Shaping a minibinder against Tumebacillus UPF0102 protein EL26_12450

The starting design is a 65-residue minibinder: MKIKKEVTIKMSIYEAEDEDGEPYDGANISVFVFDGDELSAKEFLADLNSDTDDFIKDILDFINR

It sits against UPF0102 protein EL26_12450 from Tumebacillus: MTNRRPETRKQLDPREQTDVRKQLAARAHHGSRNQPDLRKQLGDFGEGVASEYLLRGGYTILARNWRRRGGELDIVATDGRALVFVEVRTRSTRHFGTAEESVDWRKQRQVRKMASCFLYEGEAGENGYRDIRFDVVTVYVDRDSGEVRSIRHLPHAF

Structure prediction before any mutation:
């Protein structure tokens, strides 16, 4: 039975903890079968950031990761007047200018289709929302530190 | 006394492997700090099989920035 306390992990200072993080990220990039999917974890973190950002902005979150056969809605929210379907993008700060340009037409069509499914199934309730919006929230994360560098909310993105 | 900040912490625990292929329990910790109208957020990684003092201190340092 393997000891869960490897010899090199008894006590780590902050610099050693940072090194462990880099090692974990490197292993995920090499496709280790037993490593967590760090790309999925980063995406999940970015979605959490977007949700907290929207809540602070006065939005109510109606659904997250709403999935049906034809796709997924990342966040469904409301500001009390509009029903807002939010596509969340998580990006490295190295490419901070390209996130808004990369929501392609196929993805836009998928999100609109899923929004129609959401409405048809009555998931918005019987609230008479005046508008339907499709927003993009882009979260820029420093990959090395895990810190959010900026958040960009683009209302009416498509 | 008044509220200085609001903090949300989410922790996900998973099985991982070190560079030698040995399993350990890892944690992904998302910290969201609301300082008035500003949101700061950071993701931390921790090894739960090791001494826990360092990652807790790192989180507290981030919160108190």

All structures and outcomes here are model predictions, untested by experiment.

The binder's third strand pairs with the target backbone, hydrogen-bonding through A41 to target V148 and through E43 to target G146. Binder S30, F32, F34 and L39 cover a helical face running from target F45 to R56, while binder K42 and R65 meet target E147. Each round mutates the incumbent, the best design so far, and is judged against it.

Q: In round 1, are Y24G and F34Y expected to enhance or reduce affinity?

A: They are expected to do neither, and the incumbent stays. On strand 2, the new hydroxyl of Y34 hydrogen-bonds to target E52. However, position 24 loses its packing on target L24, and F32 leaves target F45, so gains and losses may cancel.

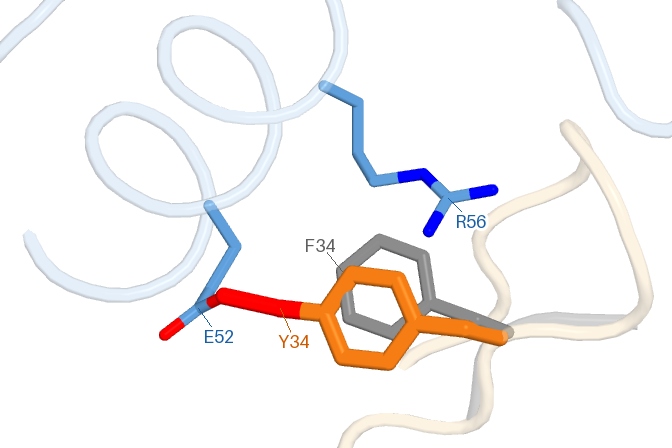
F34Y beside target E52 and R56, with the old side chain gray, the new one orange and target residues blue. Here and below, any dashes link polar atoms that lie close in one sampled model; the text counts only contacts that most of the models share.

Q: With round 2's D18K, D47T and R65N, does the binder become less sticky?

A: Yes, it is predicted to be far less sticky, with no reliable placement. Losing the salt bridge from loop residue R65 to target E147 may hurt, as may putting a positive lysine where D18 met target R27.

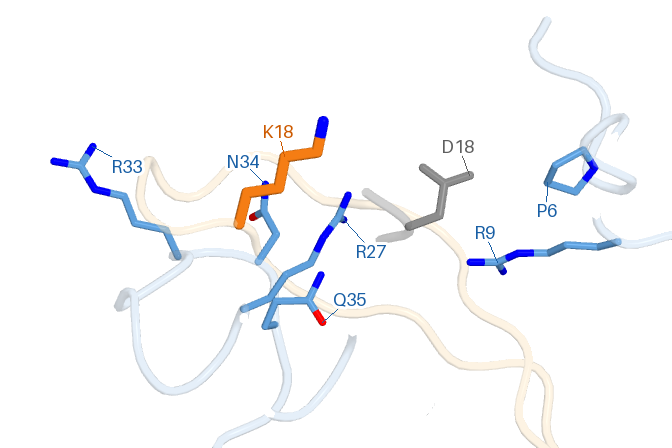
D18K overlaid on the earlier pose, near target R27, R33 and Q35.

Q: Would round 3's E19S, F32Y and F55W likely compromise the binder's hold?

A: Unlikely; the modelled hold tightens, and this becomes the incumbent. Y32 keeps the packing on target G48, V49 and E52, where a ring with a polar tip may suit the mixed surface, but leaves target F45. S19 and W55 make no lasting contact, and E43 loses its salt bridge to target R21. These contacts do not explain the gain.

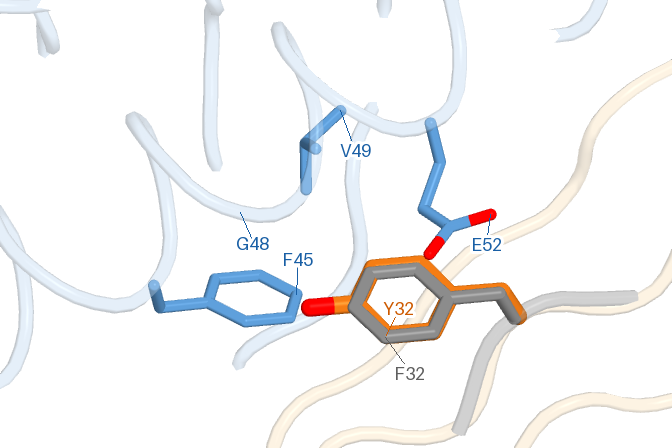
F32Y in the new pose, with target F45, G48, V49 and E52.

Q: Is binding impaired by round 4's E6F, F34L, A41P and K42Q?

A: Yes, predicted binding is severely impaired, and the pose is uncertain. Proline lacks an amide hydrogen, so it probably disrupts position 41's pairing with target V148. E6F also removes the charge behind strand 1's salt bridge to target R56.

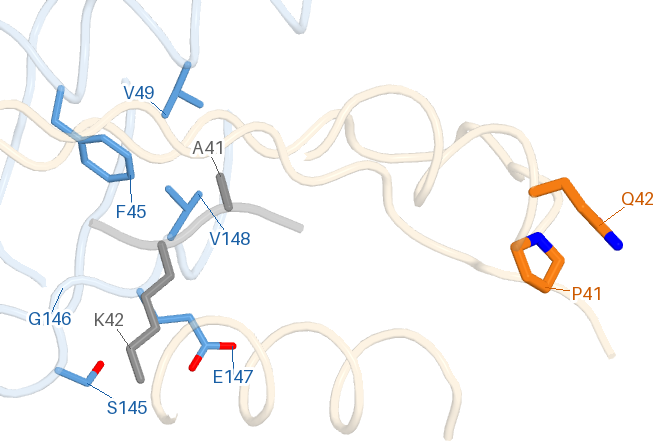
A41P and K42Q overlaid on the earlier pose, near target E147 and V148.

Q: Given E6L, F34Y, E43D and D53P in round 5, would the binder hold on more firmly?

A: No, far less firmly in the model, which finds no dependable pose. E6 and D53 give up salt bridges to target R56 and K22, and the shorter D43 may reach target F45 poorly. F34Y, tolerated in round 1, is a weaker suspect.

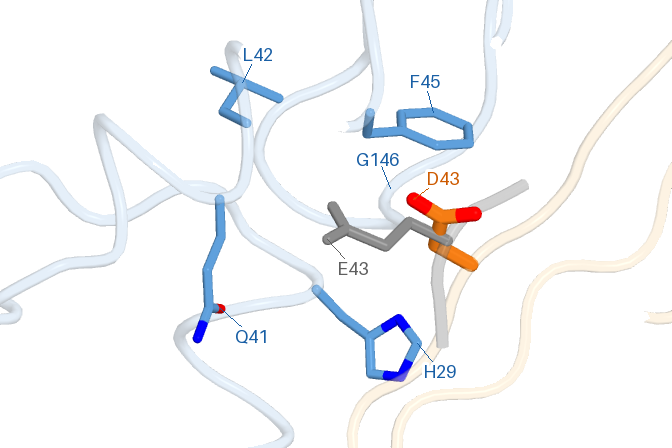
E43D overlaid on the earlier pose, near target F45 and G146.

Q: Are round 6's S19E and L45P expected to enhance or reduce affinity?

A: They are expected to reduce it, and the placement becomes unclear. S19E merely restores a starting residue. L45 only grazes target L24 and Q41, so proline probably does its harm by distorting strand 3.

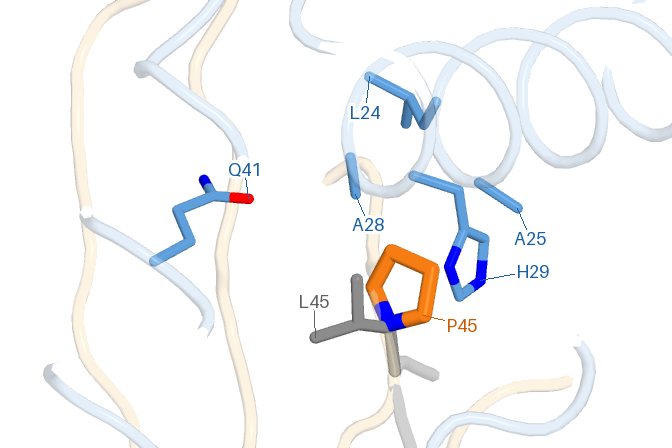
L45P with target L24, A28 and Q41.

Q: Do Y32G, G36M and L45P make the binder less sticky in round 7?

A: Yes, the prediction is much less sticky, with no settled pose. The suspect proline returns, and Y32G strips away the ring covering target G48, V49 and E52. G36M may also strain a loop near target R56.

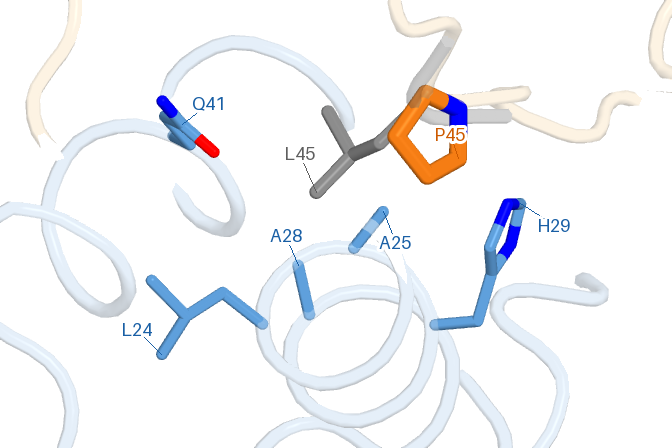
L45P overlaid on the earlier pose, near target L24 and Q41.

Q: Would E43M and L45S likely compromise the hold in round 8?

A: Unlikely; the computed hold tightens, and both are carried forward. M43 keeps the backbone bond to target G146 and the packing on target F45, and adds target Q41 and L42. A flexible, nonpolar side chain plausibly suits this largely greasy patch better than a carboxylate. S45 surrenders only glancing contacts, though its share of the effect is unknown.

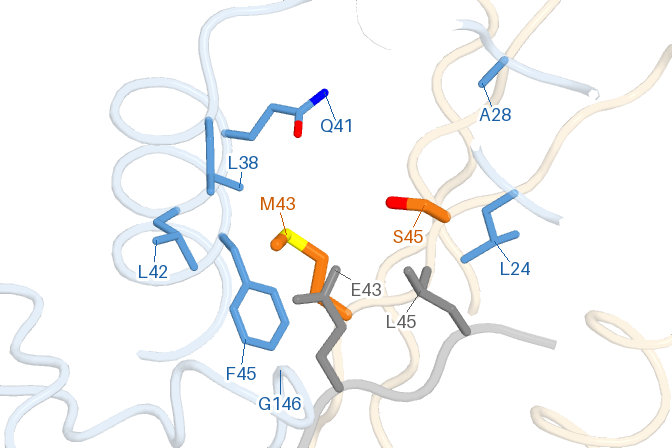
E43M and L45S with target Q41, L42, F45 and G146.

Q: Is binding impaired by A16D, D18L, Y24Q and L39I in round 9?

A: Yes, modelled binding is greatly impaired. On strand 1, position 18 loses its packing against target H29, and D16 only brushes target R33 to Q35. I39 still meets target Y53, so the contacts hardly account for so large a drop.

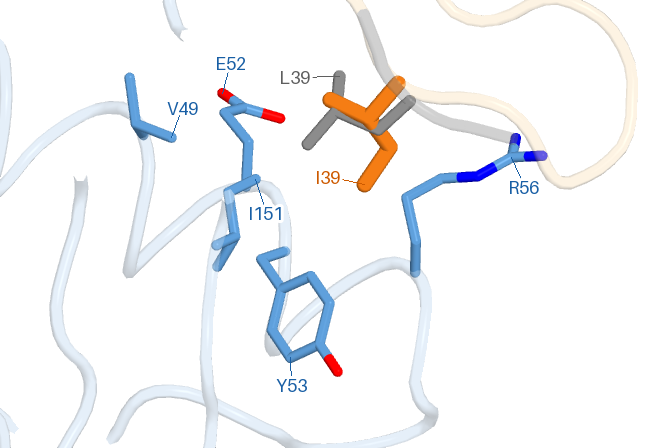
L39I with target V49, Y53 and I151.

Q: With E38K and F62Y, would round 10's binder grip more firmly?

A: No, the predicted grip is less firm. Position 62, on the binder's helix, still rests against target E147, and position 38 has no stable contact either way. The charge reversal or the added hydroxyl could matter, but the cause is unclear.

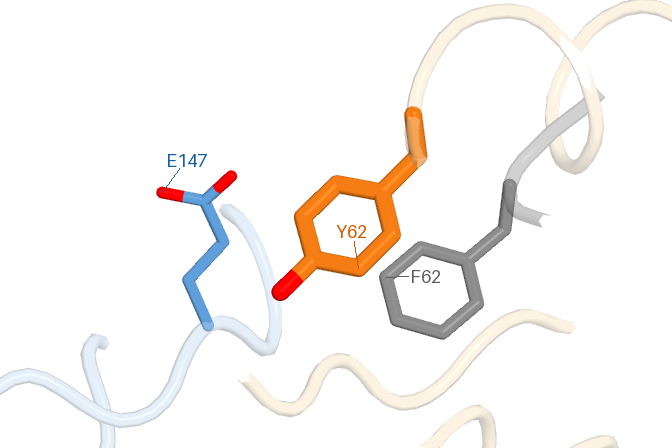
F62Y beside target E147.

Q: Should round 11's S19N and K42Q raise or lower affinity?

A: They are expected to lower it. In the incumbent, loop residue S19 now packs against and hydrogen-bonds to target H29, and N19 loses this. Q42 gains a hydrogen bond to the backbone of target S145, but drops a possibly useful positive charge beside target E147.

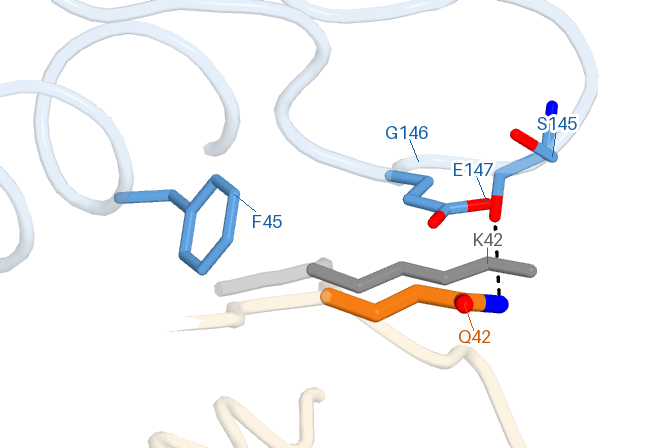
K42Q with target S145, G146 and E147.

Q: Does the binder become less sticky with round 12's Y32N and D47E?

A: No, it is computed to be about equally sticky, so the incumbent stays. The smaller N32 retains only target E52, while E47 forms a salt bridge with target R27 and A41 gains target V49. These additions may offset the missing ring.

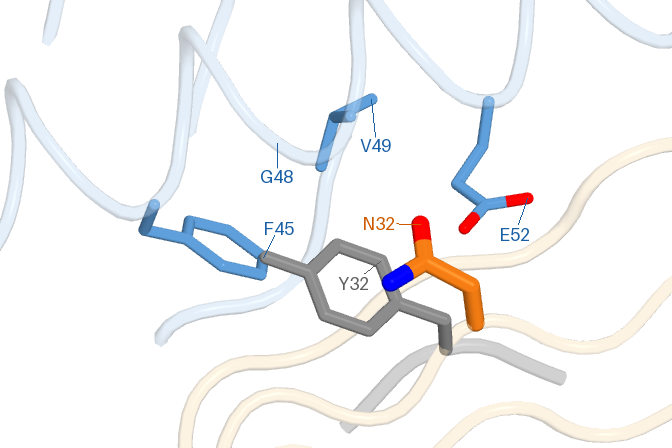
Y32N with target G48, V49 and E52.

Q: Would round 13's E15K, L39F and F62I likely compromise the hold?

A: Yes, the predicted hold weakens sharply. The bulkier F39 trades target Y53 for target V49, E52 and I151, and I62 loses target E147. K15 just skims target N34. The ring at 39 may push the sheet into a poorer fit.

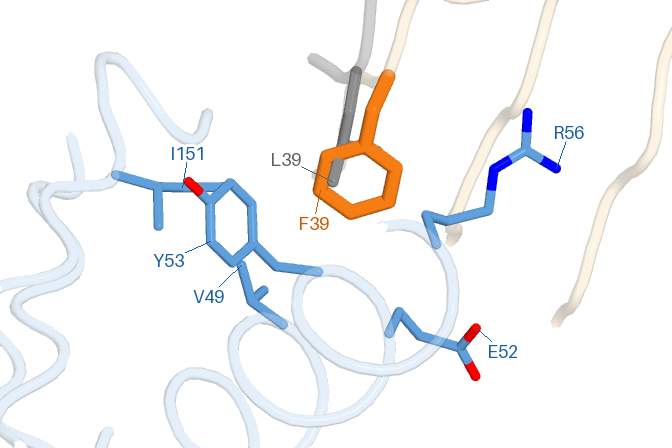
L39F with target V49, E52, Y53 and I151.

Q: Do A16L, E17N, F34E and K42F impair binding in round 14?

A: Yes, heavily in the model, which cannot place the binder reliably. F34E removes the ring lying against target R56 and may repel nearby target E52. K42F removes the positive charge next to target E147.

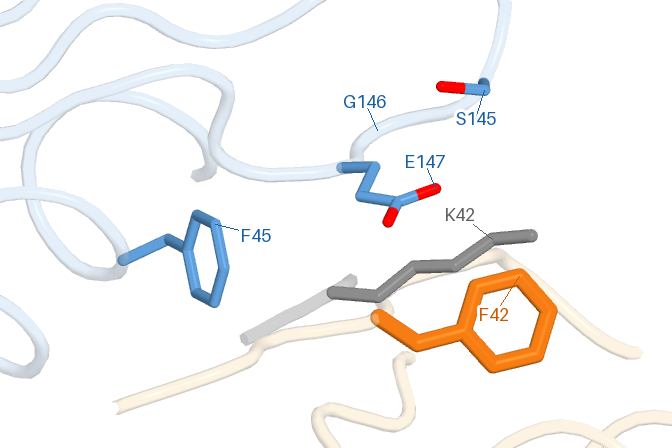
K42F overlaid on the earlier pose, near target G146 and E147.

Q: Carrying round 15's S19N, E38Q and M43W, would the binder hold on more firmly?

A: No, it is predicted to hold less firmly. W43 keeps methionine's partners and adds target L38, but may be too bulky. N19 again loses target H29, as in round 11, so tryptophan cannot be singled out.

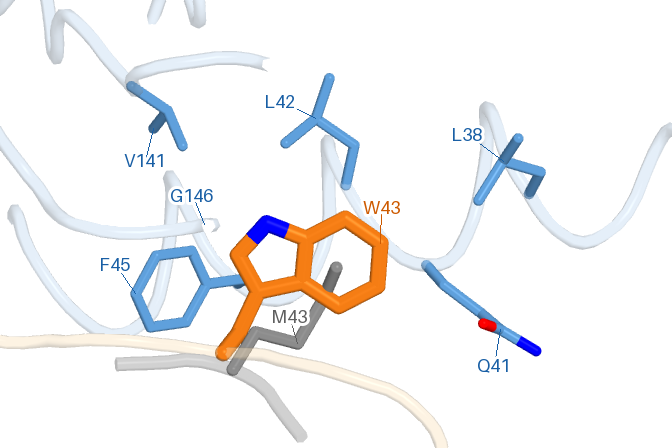
M43W with target L38, Q41, L42 and F45.

Q: Are round 16's F34K, A41N and S50G expected to enhance or reduce affinity?

A: They are expected to reduce it greatly, leaving no trustworthy pose. A41 nestles against target F45 and V148, where a larger, polar asparagine probably fits badly. K34 may also repel target R56.

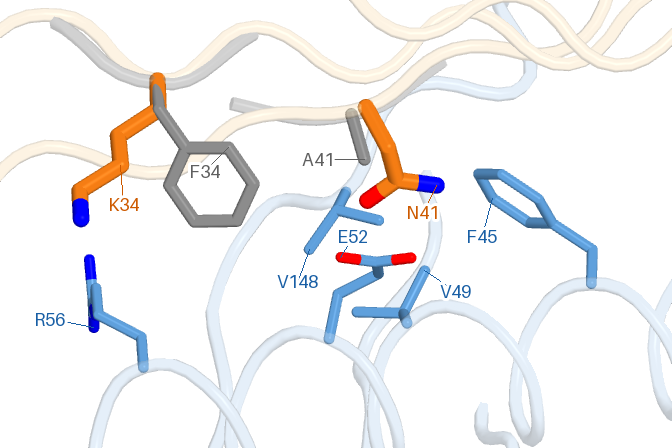
A41N and F34K overlaid on the earlier pose, near target F45, R56 and V148.

Q: With I13V, D35V, S50A and D54E in round 17, does the binder become less sticky?

A: No, it is predicted to be stickier and becomes the incumbent. None of these positions steadily touches the target, before or after. The pose shifts, however, and the backbone of G36 gains a hydrogen bond to target R56. Neighbouring V35, a good strand former, may help position that loop.

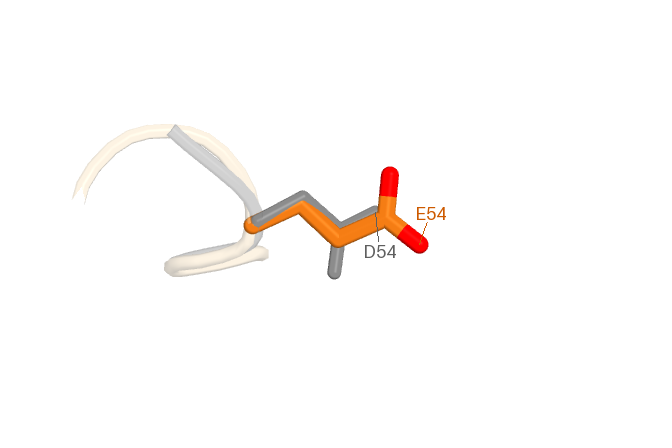
D54E in the new pose, with no target residue close enough to draw.

Round 17 gives the best design overall, predicted to be far better than the start. It carries I13V, E19S, F32Y, D35V, E43M, L45S, S50A, D54E and F55W.

Its sequence is: MKIKKEVTIKMSVYEAEDSDGEPYDGANISVYVFVGDELSAKMFSADLNADTDEWIKDILDFINR

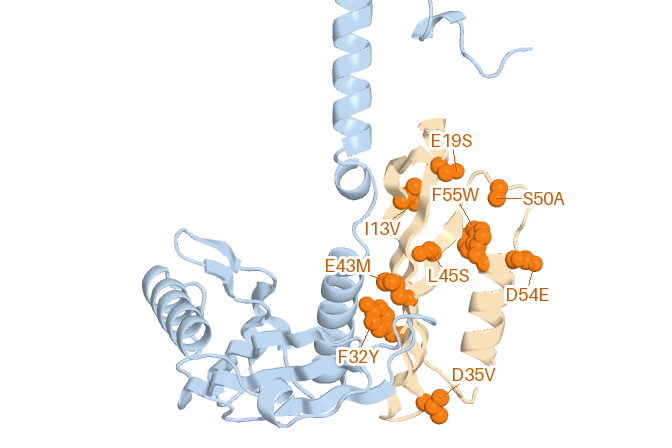
The final complex, with the target pale blue, the binder pale orange and mutated side chains as orange spheres.

The predictions favor an intact third strand, paired through binder positions 41 and 43 with target V148 and G146. They favor small alanine at 41, flexible nonpolar methionine at 43, and leucine at 39 against target Y53 and I151. Aromatic rings at 32 and 34 cover the target helix, although the ring at 32 appears replaceable when other contacts compensate. Around this core, binder E6 and the G36 backbone engage target R56, while binder K42, F62 and R65 surround target E147.

Since the mutations come in groups, the cautions are inferences. The predictions favor avoiding proline in strand 3, charge at 34, extra bulk at 39 or 41, asparagine at 19, and the loss of charges that complement target R56 and E147.